# A nanobody against a molybdopterin synthase sulfur carrier

The target is the molybdopterin synthase sulfur carrier subunit from Chloroflexota.

Target sequence: MQVNFSATYRNITGIRSFELDVNDGDTVSDGIQKILKLYPELRVHWMNEAGELHAHLTVILNKADILSLSEGLDTPLKPDDIFDFVPPVGGG

Starting nanobody, numbered sequentially along the chain: QVQLVESGGGLVQAEGSLRLSCLVSGDGFNTYSIGWYRQAPGKQREFVARILKSGSIDYADSVRGRFTISKDNSKKTLYLQMGSLQPEDTAVYYCRLSSWPSYWGQGTQVTVSS

This is the structural model for those sequences.
Amino acid sequence: MQVNFSATYRNITGIRSFELDVNDGDTVSDGIQKILKLYPELRVHWMNEAGELHAHLTVILNKADILSLSEGLDTPLKPDDIFDFVPPVGGG
Amino acid sequence: QVQLVESGGGLVQAEGSLRLSCLVSGDGFNTYSIGWYRQAPGKQREFVARILKSGSIDYADSVRGRFTISKDNSKKTLYLQMGSLQPEDTAVYYCRLSSWPSYWGQGTQVTVSS
Repeated sequence: MQVNFSATYRNITGIRSFELDVNDGDTVSDGIQKILKLYPELRVHWMNEAGELHAHLTVILNKADILSLSEGLDTPLKPDDIFDFVPPVGGG
Repeated sequence: QVQLVESGGGLVQAEGSLRLSCLVSGDGFNTYSIGWYRQAPGKQREFVARILKSGSIDYADSVRGRFTISKDNSKKTLYLQMGSLQPEDTAVYYCRLSSWPSYWGQGTQVTVSS
């Protein structure tokens, strides 16, 4: 599946996008864990010290925020899916 | 803390059946998706079946129609009824509770002889 990094995450990783290898039955949660294994420099930006994902991390799956999906982080991934990771913007 | 304990594995002849159980201790049994994965020697761990938070059921294509996943909320136990077993189903079967991070059991060996 395709992974896109926007703004700050692009600067941190040094890449705009890459293809993530996903297995049958992988979820959004599995996809995020695989990305963090490939780009461990993202951990401090995506996770707190307890190892939980930051509540303000915006994860987009196929143009939908995962918070709008009924299964959230458990949403199954397909090979033609697209992740977009968007850093928070100021002014909330 | 959550712990998952699989049981019911063993040696079975091809075309046979087994029923796996996964007892979940602690909280979270009804909060997260729960499912089965398997790993054959020299292969990556692969998805088998899961029950989503919504109650919807998802199967890998390789087991659809042969395996049935179910759970008993009062016993906090996940089941996998495996039928029409083939040698290719030989693997260690793992129970997974899909929190962040996920909890995994230690696995139960299933061996299908020809």

The structures here are computed models, so every effect on binding is a prediction rather than a measurement.

## The CDR3 loop

Does the mutation S99G, in the binder's CDR3, sacrifice predicted binding strength?

Result: No, predicted strength improves, and this variant becomes the parent sequence.

The starting nanobody has no reliable placement on the target. With glycine it settles into position, although G99 only grazes the target's S29 and D74. Glycine has no side chain and allows unusual backbone angles, so the gain may come from letting the loop fit.

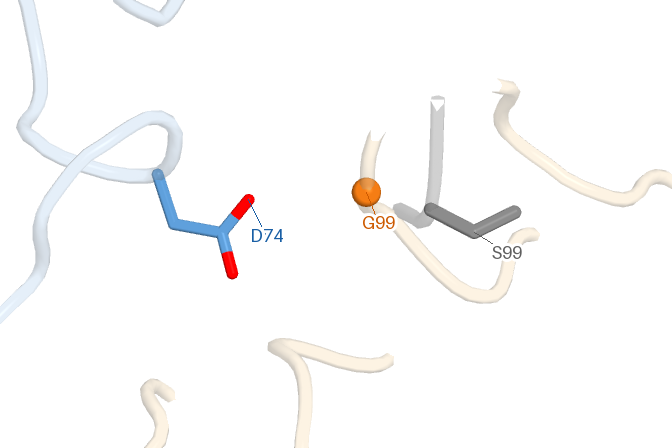
S99G near the target's D74, with the old side chain in gray, the new one in orange and target residues in blue. Here and below, any dashes link polar atoms that lie close in one sampled model; only those that persist from model to model count as bonds in the text.

How should we tag W100V, next door in CDR3, for predicted binding: better, worse or tie?

Result: Worse, by a wide margin.

W100 lies against the target's helix residues S29, I32, Q33 and L36 and loop residues M47, E52 and L53. It also hydrogen-bonds to the backbone of the target's G51. With valine, the model finds no convincing complex. Valine probably covers too little of this partly hydrophobic patch, and its side chain cannot donate a hydrogen bond.

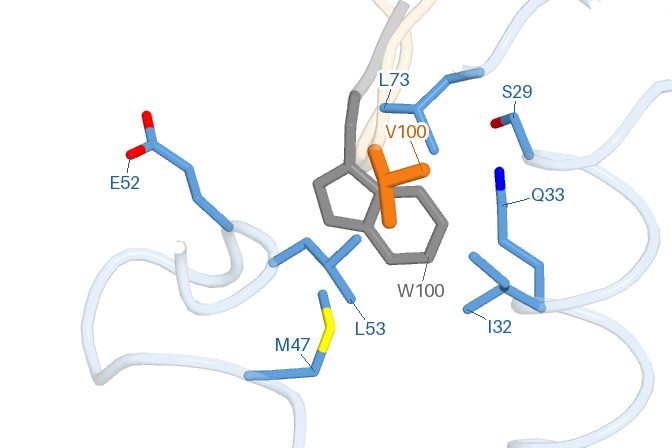
W100V among the target's S29, I32, Q33, M47, E52 and L53.

## Around the target's D74

After Y32H in CDR1, is the binder predicted to attach better than before?

Result: Yes, it attaches better in the model, and Y32H joins S99G in the parent sequence.

Tyrosine and histidine each only brush the target's loop residue D74, and the binder's S33 loses a hydrogen bond to that aspartate. The smaller ring may be easier to accommodate, but the contacts do not explain the gain.

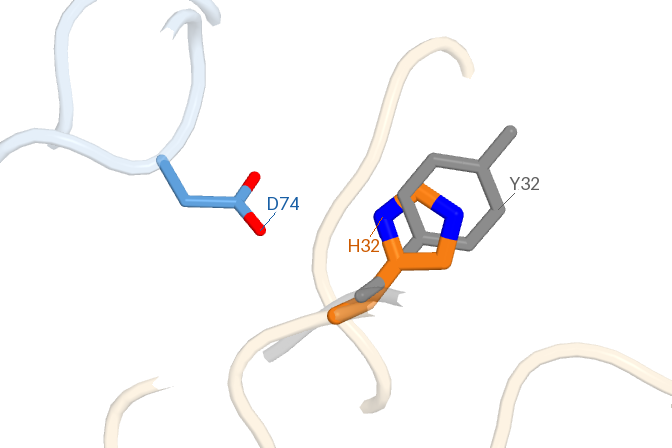
Y32H beside the target's D74.

Does S98D, in CDR3, improve the predicted affinity?

Result: Yes, predicted affinity improves. The parent sequence now carries S99G, Y32H and S98D.

Serine skims the target's D74, and aspartate is similarly slight in its contact with D74 and T27. Elsewhere, the binder's H32 gains a hydrogen bond to D74, while its S33 stops resting against D74 and its R50 leaves the target's P76. An added acid is a surprising fit near D74, so the benefit may be indirect, perhaps through positioning H32.

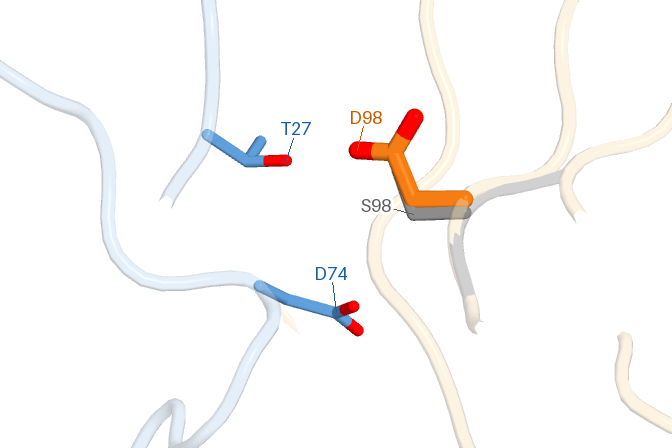
S98D with the target's T27 and D74.

## CDR2 and the target's E71

After L52D, how well is this binder expected to bind?

Result: Probably less well than the parent sequence.

The binder's L52 sits against E71 and P76 in a target loop. Aspartate still touches E71, but loses P76 and brings a negative charge close to the glutamate. The binder's S54 also loses its hydrogen bonding to E71. Repulsion and the loss of a nonpolar contact probably both contribute.

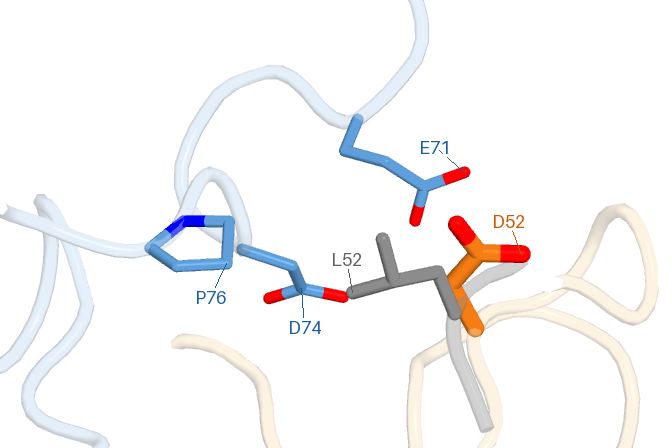
L52D with the target's E71, D74 and P76.

What is the expected effect of S54D, further along CDR2?

Result: It is expected to diminish binding.

The binder's S54 hydrogen-bonds to the target's E71 through its backbone and its side chain. Aspartate keeps the backbone bond but replaces the hydroxyl with a negative charge beside E71. This variant alone cannot separate the cost of the lost bond from that of the charge.

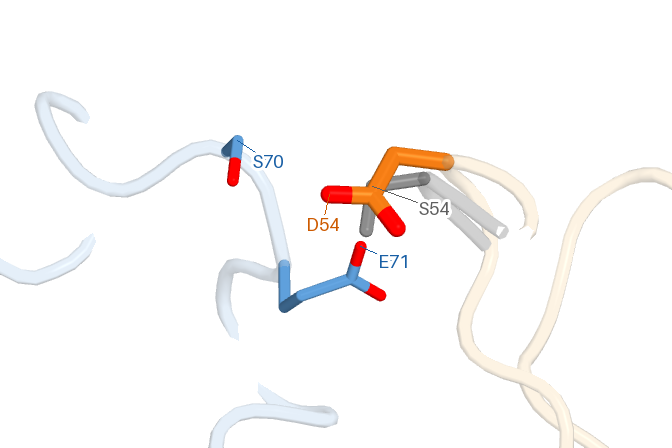
S54D next to the target's S70 and E71.

## Side chains across the three CDRs

Does H32Y, which restores the original CDR1 residue, sacrifice predicted binding strength?

Result: Yes, a great deal of predicted strength is sacrificed.

In the parent sequence, H32 leans on the target's D74 and hydrogen-bonds to it. With tyrosine, no dependable binding arrangement emerges. Its longer side chain may be unable to make the same bond. An earlier variant did dock with Y32, when position 98 was still serine, which suggests that these binder positions depend on each other.

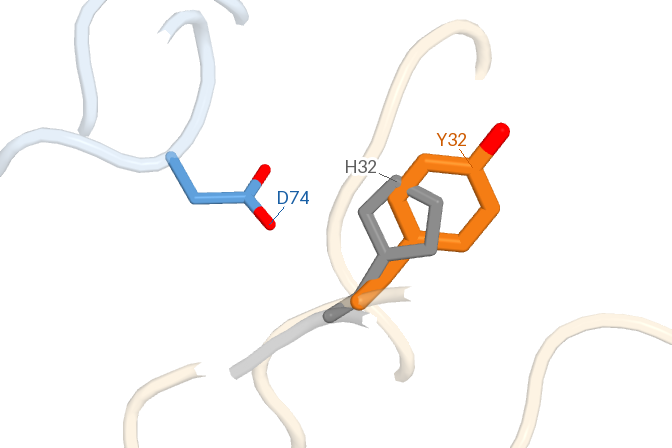
H32Y near the target's D74.

Is W100Y, in CDR3, predicted to be better, worse or a tie?

Result: Much worse.

The parent's W100 covers the target's S29, I32, Q33, M47 and L53 and bonds to the G51 backbone. Tyrosine leaves the complex unresolved, as valine did. Being aromatic is apparently not enough: the patch seems to need tryptophan's broad double ring, the placement of its NH, or both.

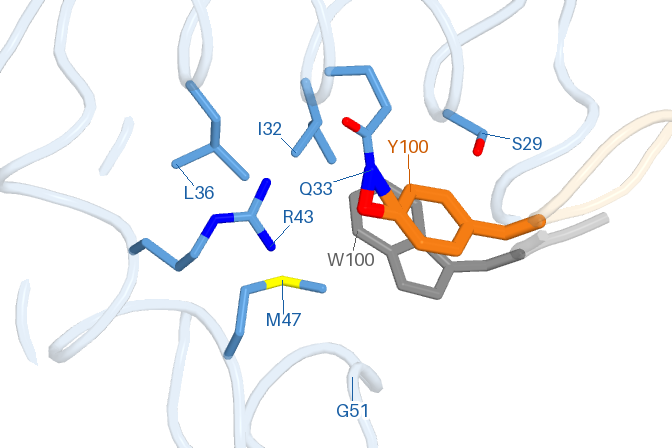
W100Y with the target's S29, I32, Q33, L36, M47 and G51.

With L52Y in CDR2, does the modeled binder attach better than the parent sequence?

Result: No, it is predicted to attach less well.

Leucine contacts the target's E71 and P76, whereas tyrosine contacts E71 and D74. The binder's H32 loses its hydrogen bond to D74, its S33 trades a backbone bond to D74 for a side-chain one, and its R50 no longer rests on the target's G25. The bulky ring seems to disturb its neighbors. Both replacements at position 52 give up P76, suggesting that leucine's fit against the proline matters.

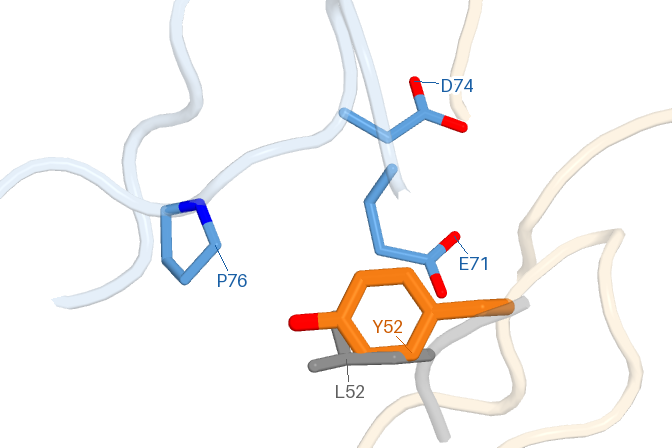
L52Y among the target's E71, D74 and P76.

## Glycine and serine at the interface

Does G99H, in CDR3, improve the computed affinity?

Result: No, computed affinity drops sharply.

In the parent sequence, the G99 backbone hydrogen-bonds to the target's D74. With histidine, the backbone bonds to the target's S29 instead, and the binder's H32 loses its bond to D74. The binder's S33 regains contact with D74 and its R50 with P76, but these do not compensate. A side chain here seems to shift the loop away from its preferred fit.

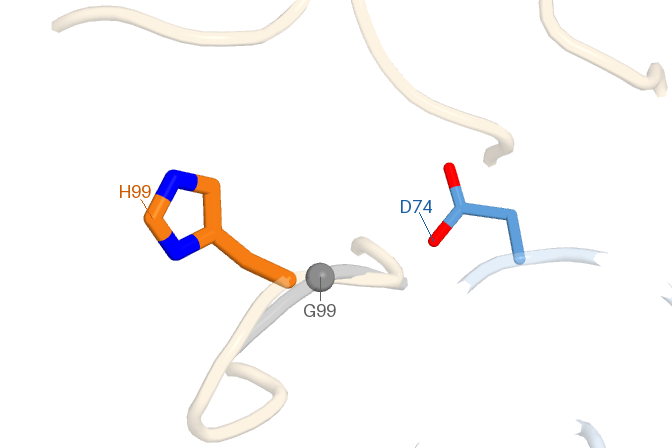
G99H near the target's D74.

How well is the binder predicted to bind after G99L?

Result: Probably far less well than the parent sequence.

Glycine's backbone bond to the target's D74 gives way to a model with no clear docking position. Serine, histidine and leucine differ widely in chemistry, yet all fare worse than glycine. The likely requirement is space or backbone freedom.

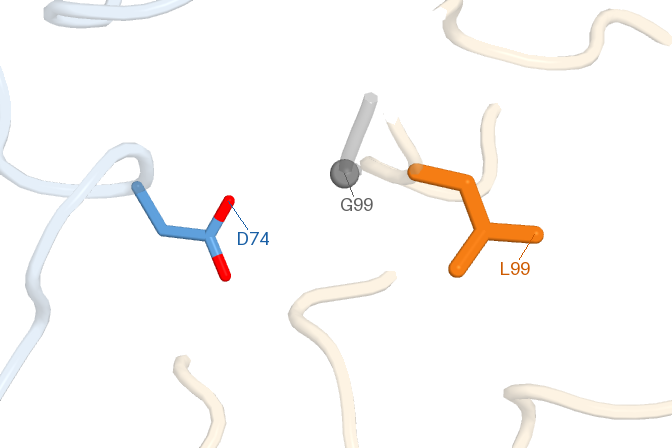
G99L beside the target's D74.

What effect is S54A, in CDR2, expected to have on binding?

Result: Essentially none is expected, and the parent sequence keeps its serine.

Alanine retains the backbone hydrogen bond to the target's E71 and drops the side-chain one. The hydroxyl therefore looks dispensable, which points to the added negative charge as the main problem with S54D.

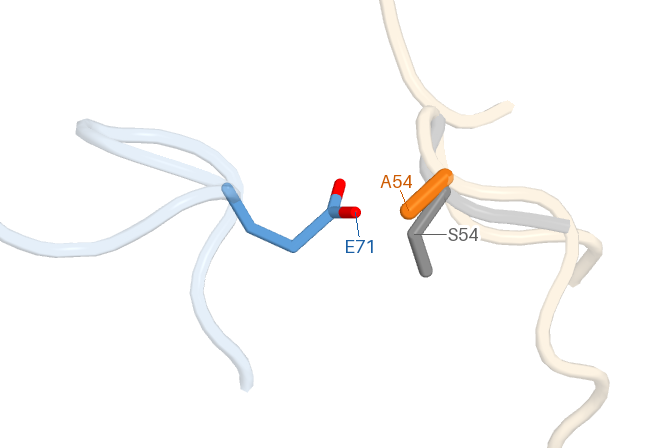
S54A next to the target's E71.

Does S33R, in CDR1, sacrifice binding strength in the model?

Result: Yes, the predicted loss is large.

The binder's S33 hydrogen-bonds to the target's D74 through its backbone. Arginine might seem a natural partner for that acid, but the variant cannot be placed on the target with confidence. There may be too little room for such a long side chain, whatever its charge.

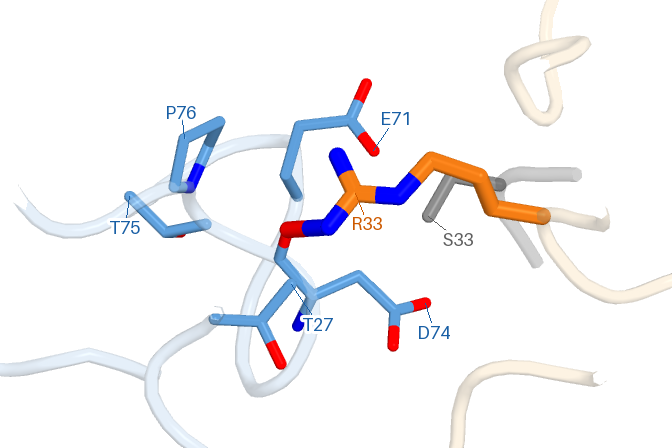
S33R with the target's T27, E71, D74, T75 and P76.

## Polar contacts from CDR1 and CDR2

Which tag fits the prediction for H32N: better, worse or tie?

Result: Worse.

The binder's H32 touches and hydrogen-bonds to the target's D74, while asparagine makes no lasting contact. The binder's S33 gains side-chain bonding and close contact with D74, and its G99 backbone gains a bond to the target's S29, without making up the difference. Since both a smaller and a larger residue do worse, histidine seems to offer the most suitable reach and shape.

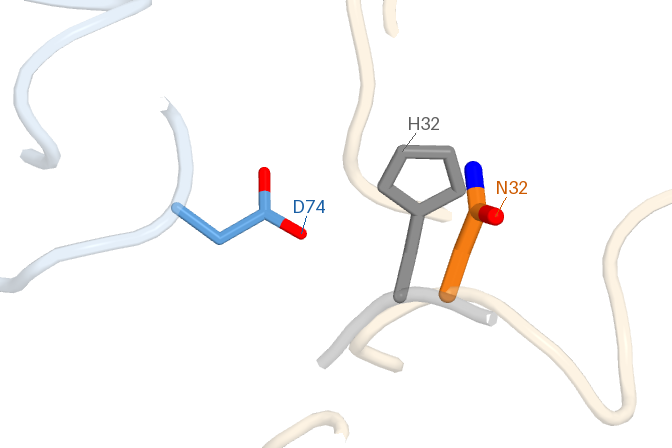
H32N near the target's D74.

Is the binder predicted to attach better after R50K in CDR2?

Result: No, it attaches much less well in the model.

The binder's R50 lies against G25, in a target loop, and hydrogen-bonds to its backbone. Lysine keeps the charge and the bond but loses the snug contact. Arginine's flat guanidinium group may suit the exposed backbone better, though this small contact change hardly explains so large a drop.

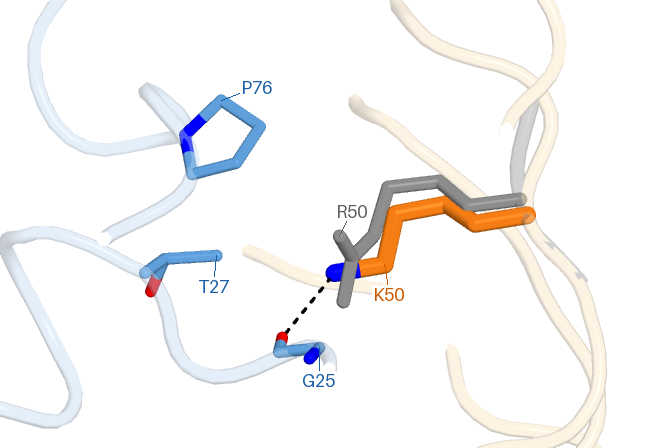
R50K with the target's G25, T27 and P76.

## Charged residues in CDR3

Does D98K improve predicted affinity for the target?

Result: No, predicted affinity falls steeply.

The binder's D98 has only glancing contact with the target's T27 and D74. Lysine offers the opposite charge to D74, yet yields no trustworthy complex. The short aspartate may help shape the binder's own loops, a role that target contacts would not reveal.

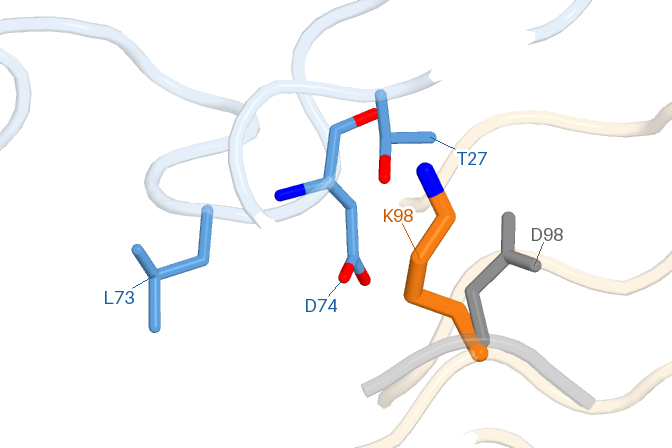
D98K laid onto the parent sequence's pose, with the target's T27, L73 and D74.

After R96N, how well should we expect the binder to bind?

Result: Probably much less well than the parent sequence.

The binder's R96 forms a salt bridge with D30 on the target's helix. Asparagine is shorter and neutral, and with it the model no longer settles on an interface. The charge pair probably helps anchor CDR3.

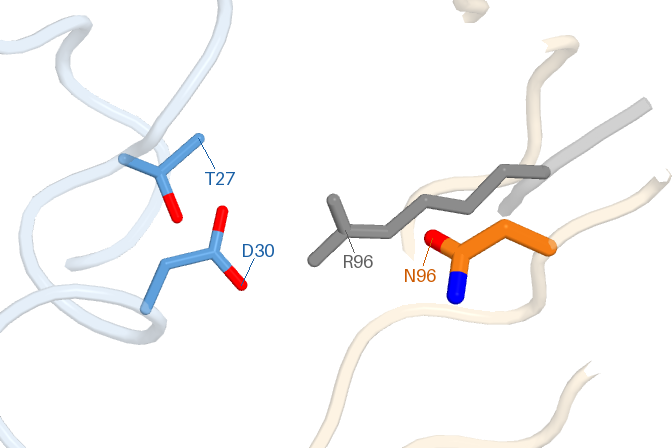
R96N with the target's T27 and D30.

What is the expected effect of D98E?

Result: It is expected to diminish binding greatly.

Where aspartate lightly touches the target's T27 and D74, the longer glutamate brings its negative charge near the target's D30. The binder's H32 loses its bond to D74, and its framework residue Y37 loses one to the target's G25 backbone, although its S33 gains contact and bonding with D74. With serine, lysine and glutamate all behind aspartate, length and charge both appear to matter.

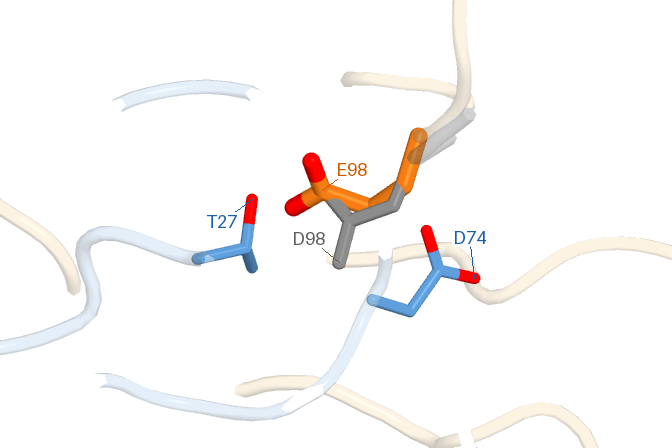
D98E near the target's T27 and D74.

## What this target wants from a binder

The best design carries Y32H, S98D and S99G. It has a confidently modeled interface and is predicted to bind far better than the starting nanobody.

Final sequence: QVQLVESGGGLVQAEGSLRLSCLVSGDGFNTHSIGWYRQAPGKQREFVARILKSGSIDYADSVRGRFTISKDNSKKTLYLQMGSLQPEDTAVYYCRLDGWPSYWGQGTQVTVSS

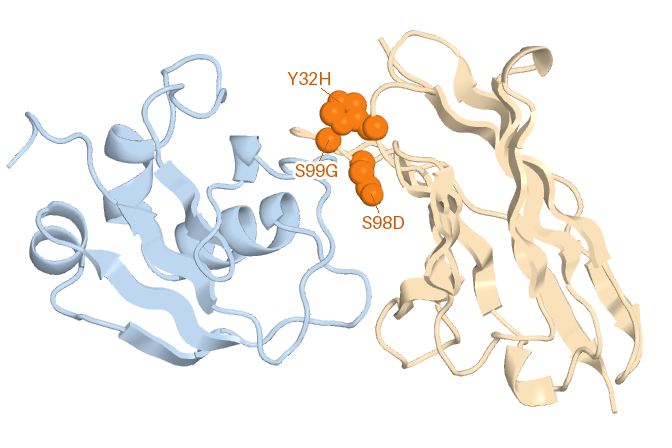
The whole final complex, with the target in pale blue, the binder in pale orange and the side chains that differ from the start as orange spheres.

The predictions favor tryptophan at binder position 100, spanning the target's helix and the loop residues M47 and L53. They also favor arginine at 96 to pair with the target's D30, and arginine at 50 against its G25. Framework residues Y37 and F47 of the binder meet that same G25 loop, but were not varied.

Around the target's D74, the models prefer histidine at binder position 32, a small serine at 33 and glycine at 99, with aspartate at 98 in what seems a supporting role. Near the target's E71 and P76, they favor leucine at 52 and accept serine or alanine at 54. The binder's K53, also untested, adds backbone bonding and contact with E71.

The predictions argue against acids near the target's E71 or D30, any tested side chain at 99, and bulky residues at 32, 33 or 52. Even the conservative swaps W100Y, R50K and D98E carry large predicted costs, so side-chain shape appears to matter here as much as charge.